# Side-chain swaps in a minibinder for a ribonuclease HI family protein

An exposed protein surface can ask two things of a partner at once: cover for its nonpolar side chains, and hydrogen bonds to replace those its polar groups make with water. The site considered here, on a ribonuclease HI family protein from a Deltaproteobacteria bacterium, combined helices, strands and loops, and presented both kinds of chemistry to a 65-residue minibinder.

Target sequence: MIRRPPGQARRWDVTHPWVEVFLDGASRGNPGPAGLGVVFRQEDGPVLLTMKEYLGEVTNNVAEYRALLAALAEAARRGLKRLRIHTDSQLMQRQLVGVYRVRQPHLRRLHEEALRGLTFLEQYEILHVPRELNKEADGLANQAIEEHFRQ

Starting binder sequence: QLSLEEIVLRHARNQRNNVKRYRKEGRFDLAIETLILLVSLILAFGDRVDFKSFLKSFAGDDDKQ

Folding the sequences together gives this model.
Amino acid sequence: MIRRPPGQARRWDVTHPWVEVFLDGASRGNPGPAGLGVVFRQEDGPVLLTMKEYLGEVTNNVAEYRALLAALAEAARRGLKRLRIHTDSQLMQRQLVGVYRVRQPHLRRLHEEALRGLTFLEQYEILHVPRELNKEADGLANQAIEEHFRQ
Amino acid sequence: QLSLEEIVLRHARNQRNNVKRYRKEGRFDLAIETLILLVSLILAFGDRVDFKSFLKSFAGDDDKQ
């Protein structure tokens, strides 16, 4: 696709670029030892940054929400305003867009935190992707678990 | 701290903007899916959130983007 020049950027006429975010929560059991993985990638470009964190023993759904919250917090710190968020958790994606109610109190709290975090973005998409297209984030989440138990 | 109503309305506006962008990009399957999800949001929160102003802006926003 030939990229059209939009006109030259002016000093105060800056459009925030889209950043692709791939995130995953992994757990060894439900609940079990869990980790999160996040990949920030420039649209049509290189990886900007990766994150991983051991989460203790939590359910898979909690790990998925913790990955999203970590991504939103990092985006806020870096001033990223337009995120295209990819998750292989269909449940979380549908809860965030309002199709599914969140009944469990601990997930409801995380869900509310996520909705609040999204309000700091100028624009965002929340997209479901197949697991095979989310391997980098999955790998980071598992690495966080493995590294914790190597200490 | 934003109220539930303000949070929901911001989410709804974001979804509306996504529908418009998908239509412009020719991604009509995503636009339809996003529109269905937006309707579901409005129905889920209709008793707690006043969507009148949002719906007027959505209906009257055909000359933009």

Every structure and effect described here came from computational prediction, and none was measured. Each candidate was made from the best design so far, called the template, and compared with it.

At the start, the binder's first helix ran from Ile7, against target Leu115 and Thr119, to Arg21 and Tyr22, beside target Glu125. Its second helix met target Val97 and Val99.

## Ala44Ser/Phe45Tyr

Relative to the starting template, Ala44Ser/Phe45Tyr gave a better predicted binder. Both swaps added a hydroxyl to the second helix. Binder Ala44 had only grazed target Gly98, whereas serine hydrogen-bonded to its backbone. Binder Phe45 had no persistent partner, and tyrosine lightly touched target His111 and Leu115. The new bond may have helped, although neither swap was isolated. This candidate became the template.

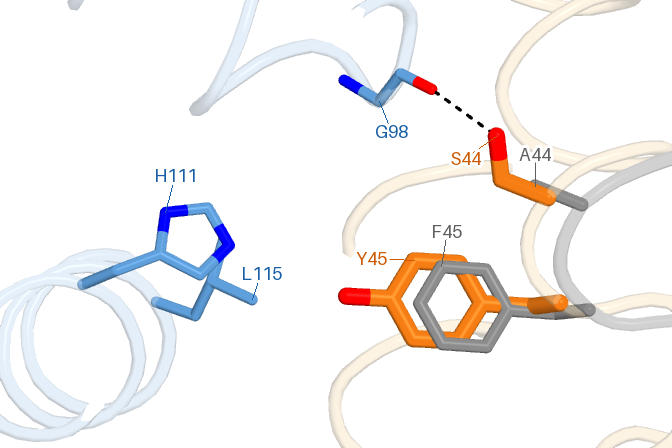
Ala44Ser/Phe45Tyr near target Gly98, His111 and Leu115, with old side chains gray, new ones orange and target residues blue. The close-ups each come from a single predicted structure, whose polar contacts are dashed; the text goes by what most predictions agree on, which may be fewer bonds.

## Leu2Trp/Asn14Gln/Asn18Ser

With Leu2Trp/Asn14Gln/Asn18Ser in place, predicted binding was far worse. In the template, binder Leu2 lay against target Thr119 and bonded through its backbone to Arg116. On the first helix, Asn14 and Asn18 both hydrogen-bonded to the backbone of target Tyr124, and Asn18 also reached Gln123. Lengthening one asparagine and shortening the other could have spoiled this geometry, but the candidate could not be placed reliably, leaving the cause uncertain. It was dropped.

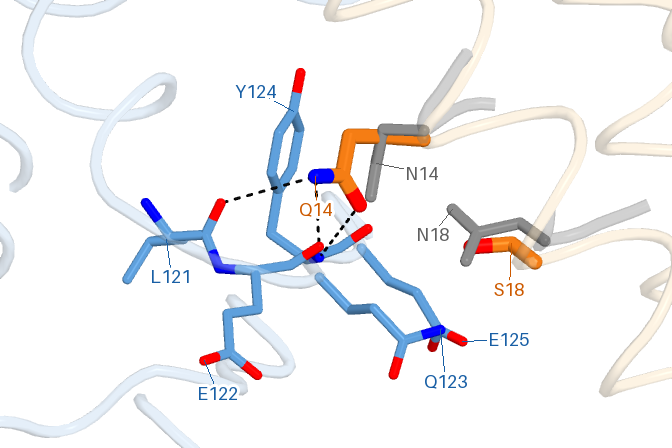
Asn14Gln and Asn18Ser beside target Gln123, Tyr124 and Glu125.

## Tyr22Asn/Ser44Gln

Predicted binding strength for Tyr22Asn/Ser44Gln was lower than for the template. Binder Tyr22 had rested against target Glu125 and hydrogen-bonded to it, while the shorter asparagine scarcely reached it. Binder Gln44 leaned on target Gly98 and Arg101 but lacked serine's backbone bond. Either loss might explain the decline, and neither swap was kept.

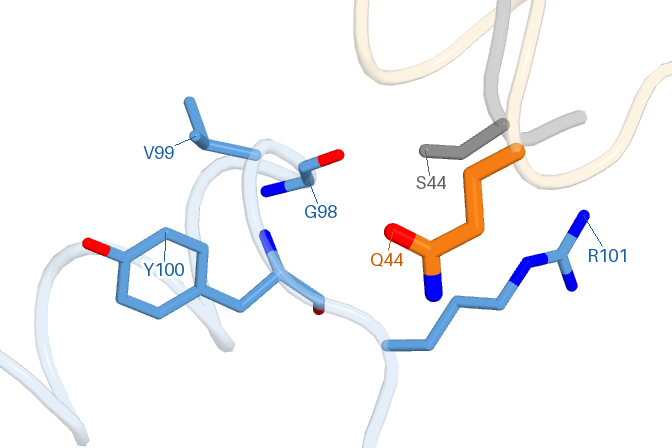
Ser44Gln beside target Gly98, Val99, Tyr100 and Arg101.

## Gln15Trp/Leu41Phe

When Gln15Trp/Leu41Phe was introduced, computed binding held steady. Binder Gln15, on the first helix, had only brushed target Val97, whereas tryptophan covered Val97, Tyr124 and Ile126. On the second helix, Phe41 met target Gly98 as leucine had, but binder Ser40 lost contact with target Val99. The added aromatic surface brought no net gain, so the template stood.

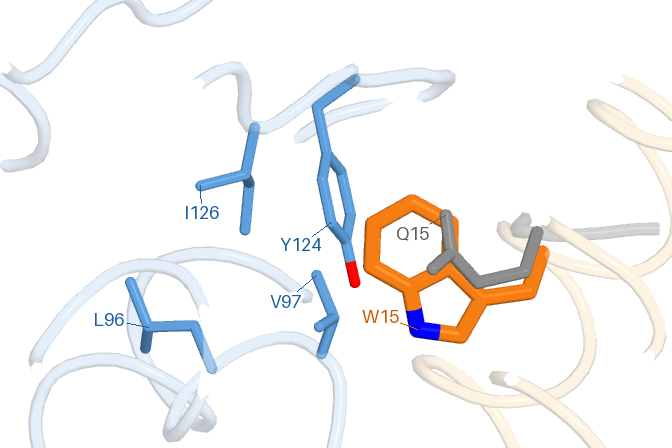
Gln15Trp among target Leu96, Val97, Tyr124 and Ile126.

## Glu33Ile/Leu41Tyr

The Glu33Ile/Leu41Tyr candidate was predicted to bind less strongly than the template. Binder position 33 had no lasting target contact with either side chain, and Tyr41 still lay against target Gly98. However, binder Leu37 and Ser40 lost their packing with target Val97 and Val99, respectively. One or both swaps may have displaced the second helix, and the pair was discarded.

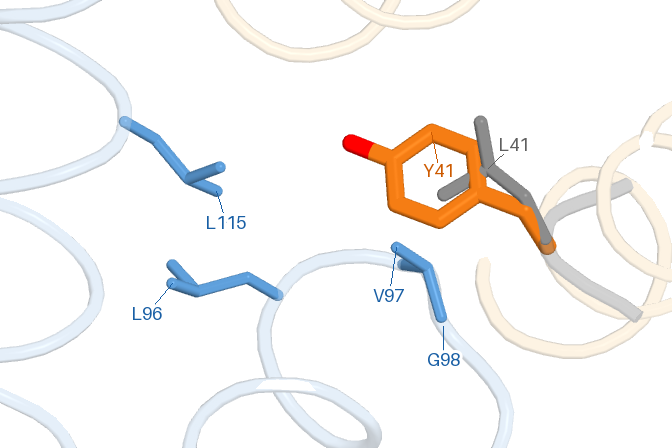
Leu41Tyr near target Leu96, Val97, Gly98 and Leu115.

## Gln15Met

Gln15Met alone gave a predicted binder equivalent to the template. The flexible, nonpolar methionine settled against target Val97, which glutamine had hardly touched. Although chemically well matched, this contact was not enough to change the outcome, and the template was retained.

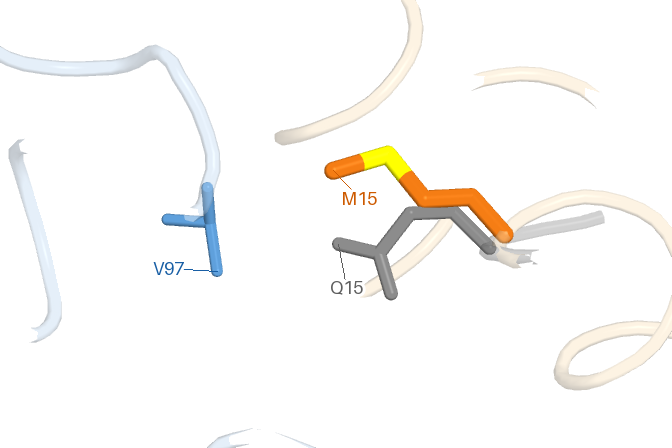
Gln15Met beside target Val97.

## Ile7Val/Gln15Met/Leu37Gly

With Ile7Val/Gln15Met/Leu37Gly in place, the binder was expected to bind far better. Binder Val7 kept isoleucine's contacts with target Leu115, Arg116 and Thr119, and Met15 again packed against Val97. Binder Leu37 had pressed on target Val97 and Val99, while glycine only skimmed that region. A salt bridge appeared between binder Glu33 and target Arg94. Meanwhile, binder Asn18 lost its bond to target Gln123, Ser40 its packing with Val99, and Ser44 its bond to Gly98.

Removing bulk may have let the helices settle differently, but these contacts did not clearly account for so large a gain. Since Gln15Met had been neutral alone, the effect presumably required at least one of the other swaps. All three entered the template.

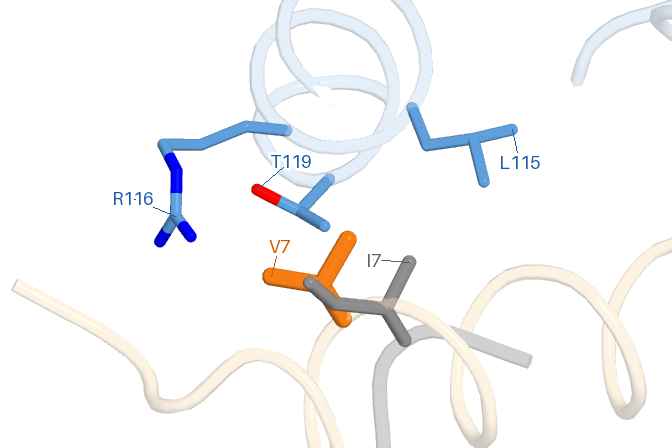
Ile7Val against target Leu115, Arg116 and Thr119.

## Asn18Tyr

Predicted binding strength for Asn18Tyr fell far below that of the template. Binder Asn18 had hydrogen-bonded to the backbone of target Tyr124, and with tyrosine no dependable arrangement of the complex emerged. Its hydroxyl, at the far end of a rigid ring, may have been badly placed to take over that bond. Asparagine stayed.

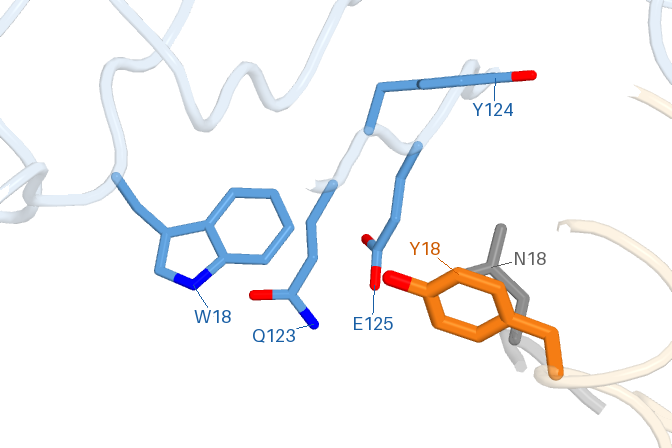
Binder Asn18Tyr near target Trp18, Gln123, Tyr124 and Glu125.

## Gly37Glu/Ser40Asp

When Gly37Glu/Ser40Asp was introduced, predicted binding barely changed. Binder Glu37 packed against target Val97 and Asp40 against Val99, replacing glancing contacts. Binder Asn18 regained its bond to target Gln123, but the Glu33 salt bridge to target Arg94 disappeared. Neither that bridge nor glycine at position 37 therefore seemed indispensable. The swaps were not adopted.

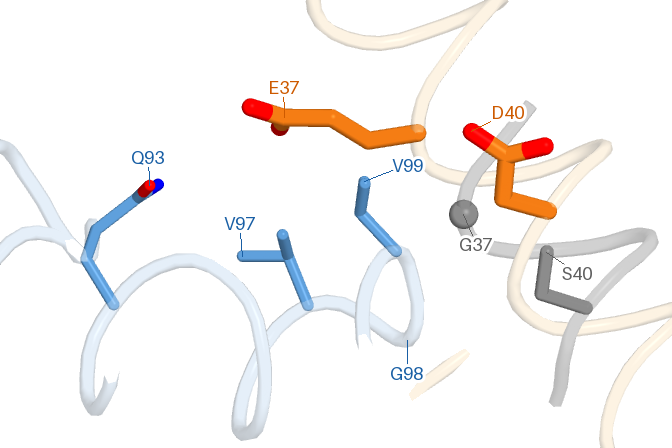
Gly37Glu/Ser40Asp near target Gln93, Val97, Gly98 and Val99.

## Asn18Asp

The Asn18Asp candidate was computed to bind far less strongly than the template. Aspartate lost the bond to the backbone of target Tyr124 and hardly touched that residue, although binder Ser40 gained a bond to the backbone of target Gly98. Aspartate has nearly asparagine's shape but lacks its amide hydrogen-bond donor, which suggested that position 18 needed to donate. A negative charge near target Glu125 may have added to the cost. The swap was rejected.

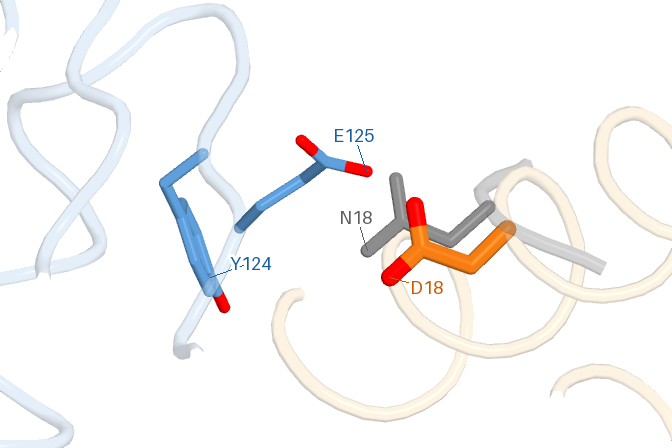
Asn18Asp beside target Tyr124 and Glu125.

## Leu2Pro/Arg21Phe/Tyr45Phe

Relative to the template, Leu2Pro/Arg21Phe/Tyr45Phe gave a poorer predicted binder. Binder Pro2 preserved the backbone bond to target Arg116 but gave up the packing against Thr119. Phenylalanine at position 21 lost arginine's packing and salt bridge with target Glu125, and at position 45 it lost tyrosine's faint contacts with target His111, Glu112 and Leu115. Every swap removed something, so none could be singled out, and none was kept.

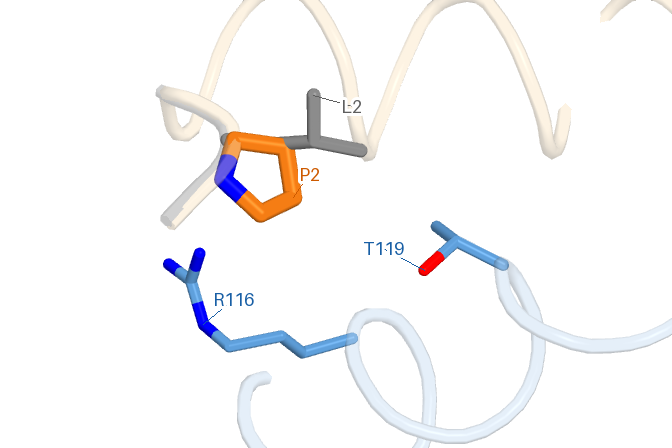
Leu2Pro beside target Arg116 and Thr119.

## His11Asn/Asn14His/Gly37Gln

With His11Asn/Asn14His/Gly37Gln in place, modelled binding was far worse, and the binder's position became uncertain. In the template, binder His11 packed against target Leu115 and Tyr124 while hydrogen-bonding to Tyr124 and the backbone of Leu96. One turn along the helix, Asn14 held the Tyr124 backbone. Because position 37 had accepted the similarly sized glutamate, the first-helix swaps were the likelier cause, though neither was tested alone. The template was unchanged.

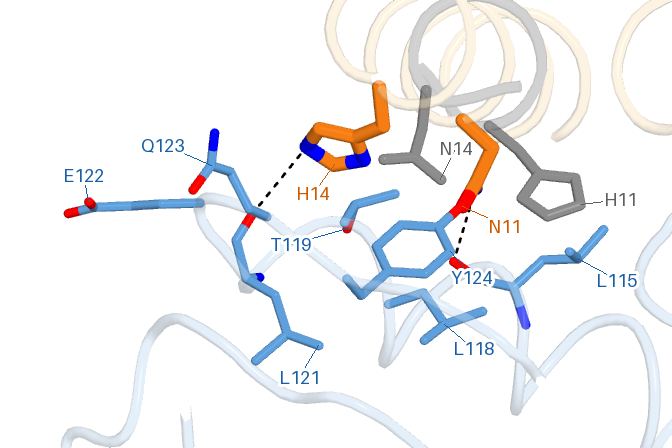
His11Asn and Asn14His near target Leu115, Thr119, Gln123 and Tyr124.

## Ser40Gly

Predicted binding strength for Ser40Gly was higher than for the template. Binder Ser40 had grazed target Gly98 and Val99, and glycine grazed only Gly98, so no new contact explained the gain. Removing a side chain may have eased the second helix's approach to this loop, although the earlier tolerance of Asp40 alongside Glu37 argued against a simple size rule. Gly40 joined the template.

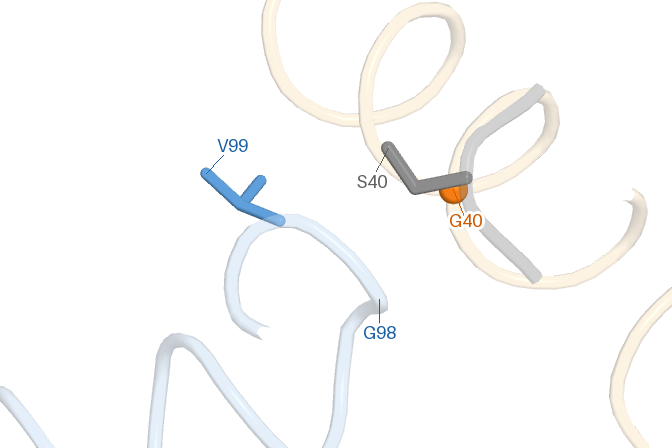
Ser40Gly beside target Gly98 and Val99.

## Asn18Trp

When Asn18Trp was introduced, predicted binding stayed level. The binder's new tryptophan kept a hydrogen bond to the backbone of target Tyr124 and packed against Tyr124, Glu125 and the target's own Trp18. Binder Arg21, however, lost its packing and salt bridge with Glu125, perhaps offsetting the new contacts.

The indole NH can donate a hydrogen bond, which aspartate cannot, and it sits differently from tyrosine's hydroxyl. A well-placed donor thus appeared to matter more than size here. With no net gain, the template kept asparagine.

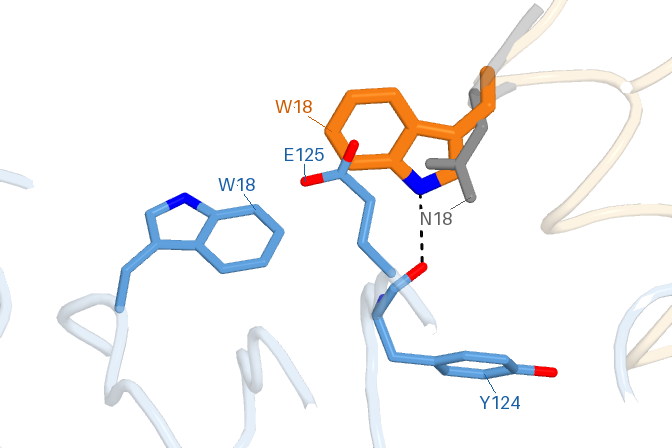
Binder Asn18Trp against target Trp18, Tyr124 and Glu125.

## Gly46Ser

The Gly46Ser candidate was expected to bind about as strongly as the template. This position lay in the binder loop after the second helix, and neither residue made sustained contact with the target. The swap was not carried forward.

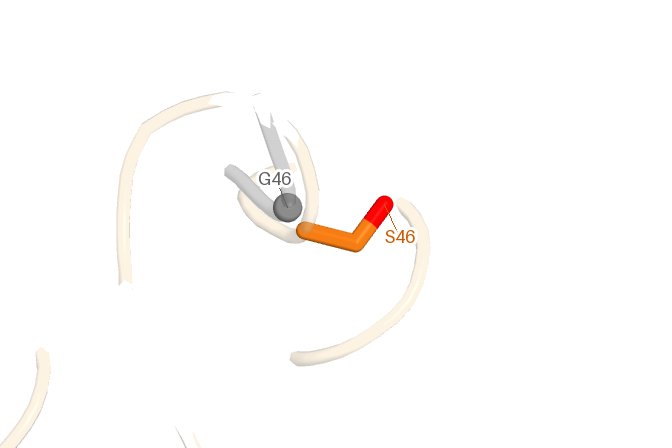
Gly46Ser, with no target residue close enough to be drawn.

## Asn18Trp/Leu41Ile/Ile42Val

Asn18Trp/Leu41Ile/Ile42Val gave a predicted binder comparable to the template. Binder Trp18 repeated its backbone bond and packing, while Arg21 again lost its hold on target Glu125 and Tyr22 stopped packing there. Binder Ile41 met target Gly98 more closely than leucine had, and position 42 remained out of contact. Binder Tyr45 gained a hydrogen bond to target His111 and packing against Leu115. Gains and losses apparently balanced, and the template stood.

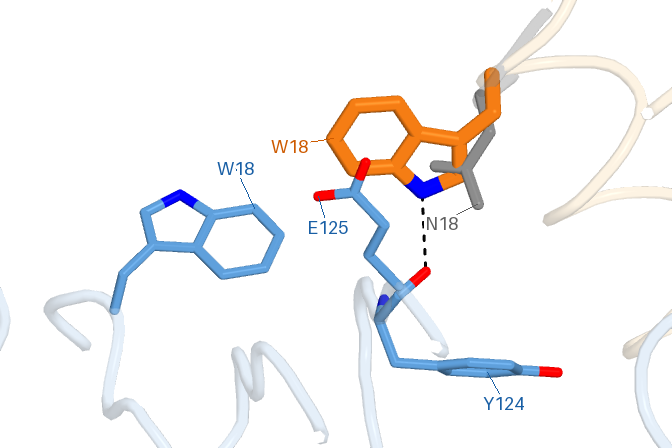
Binder Asn18Trp beside target Trp18, Tyr124 and Glu125.

## Leu41Ile

With Leu41Ile alone, predicted binding was essentially the same. The branched isoleucine turned a marginal contact with target Gly98 into packing, but, as with Gln15Met, closer contact brought no clear benefit. Leucine was retained.

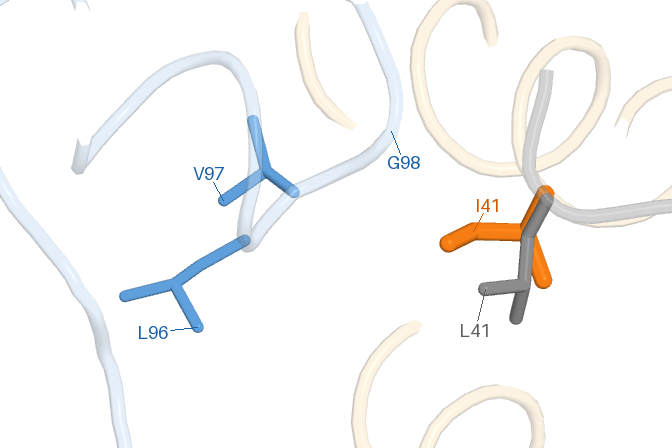
Leu41Ile near target Leu96, Val97 and Gly98.

## The design with Ile7Val/Gln15Met/Leu37Gly/Ser40Gly/Ala44Ser/Phe45Tyr

The best design overall was the template established by Ser40Gly. It was predicted to bind far better than the starting design, and its interface was modelled with confidence.

Final binder sequence: QLSLEEVVLRHARNMRNNVKRYRKEGRFDLAIETLIGLVGLILSYGDRVDFKSFLKSFAGDDDKQ

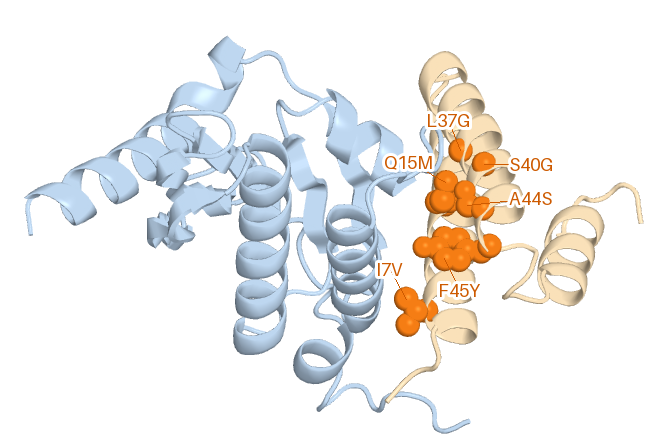
The whole final complex, with the target pale blue, the binder pale orange and side chains that differ from the start as orange spheres.

## What the target asked of a binder

The predictions favored a first helix that read the polar groups around target Tyr124 precisely. Binder His11 supplied a ring able both to pack and to hydrogen-bond, and Asn14 a short amide for the target backbone, although both were changed only alongside other swaps. The clearest requirement was a suitably placed donor at position 18, met by asparagine or tryptophan.

Around this center, the favored design placed nonpolar side chains on nonpolar surface: binder Leu2 against target Thr119, Val7 against Leu115 and Thr119, and Met15 against Val97. Binder Arg21 and Tyr22 offered positive charge and a hydroxyl to target Glu125, while Arg48, never varied, formed a salt bridge with Glu112. Facing the target's Val97–Val99 stretch, the predictions favored glycine at binder position 40 and accommodated it at 37, with Ser44 and Tyr45 retained as a pair.

They argued against aspartate or tyrosine at position 18 and, less directly, against disturbing His11, Asn14 or the partners of target Glu125. Extra packing at binder positions 15 and 41 brought no predicted gain by itself.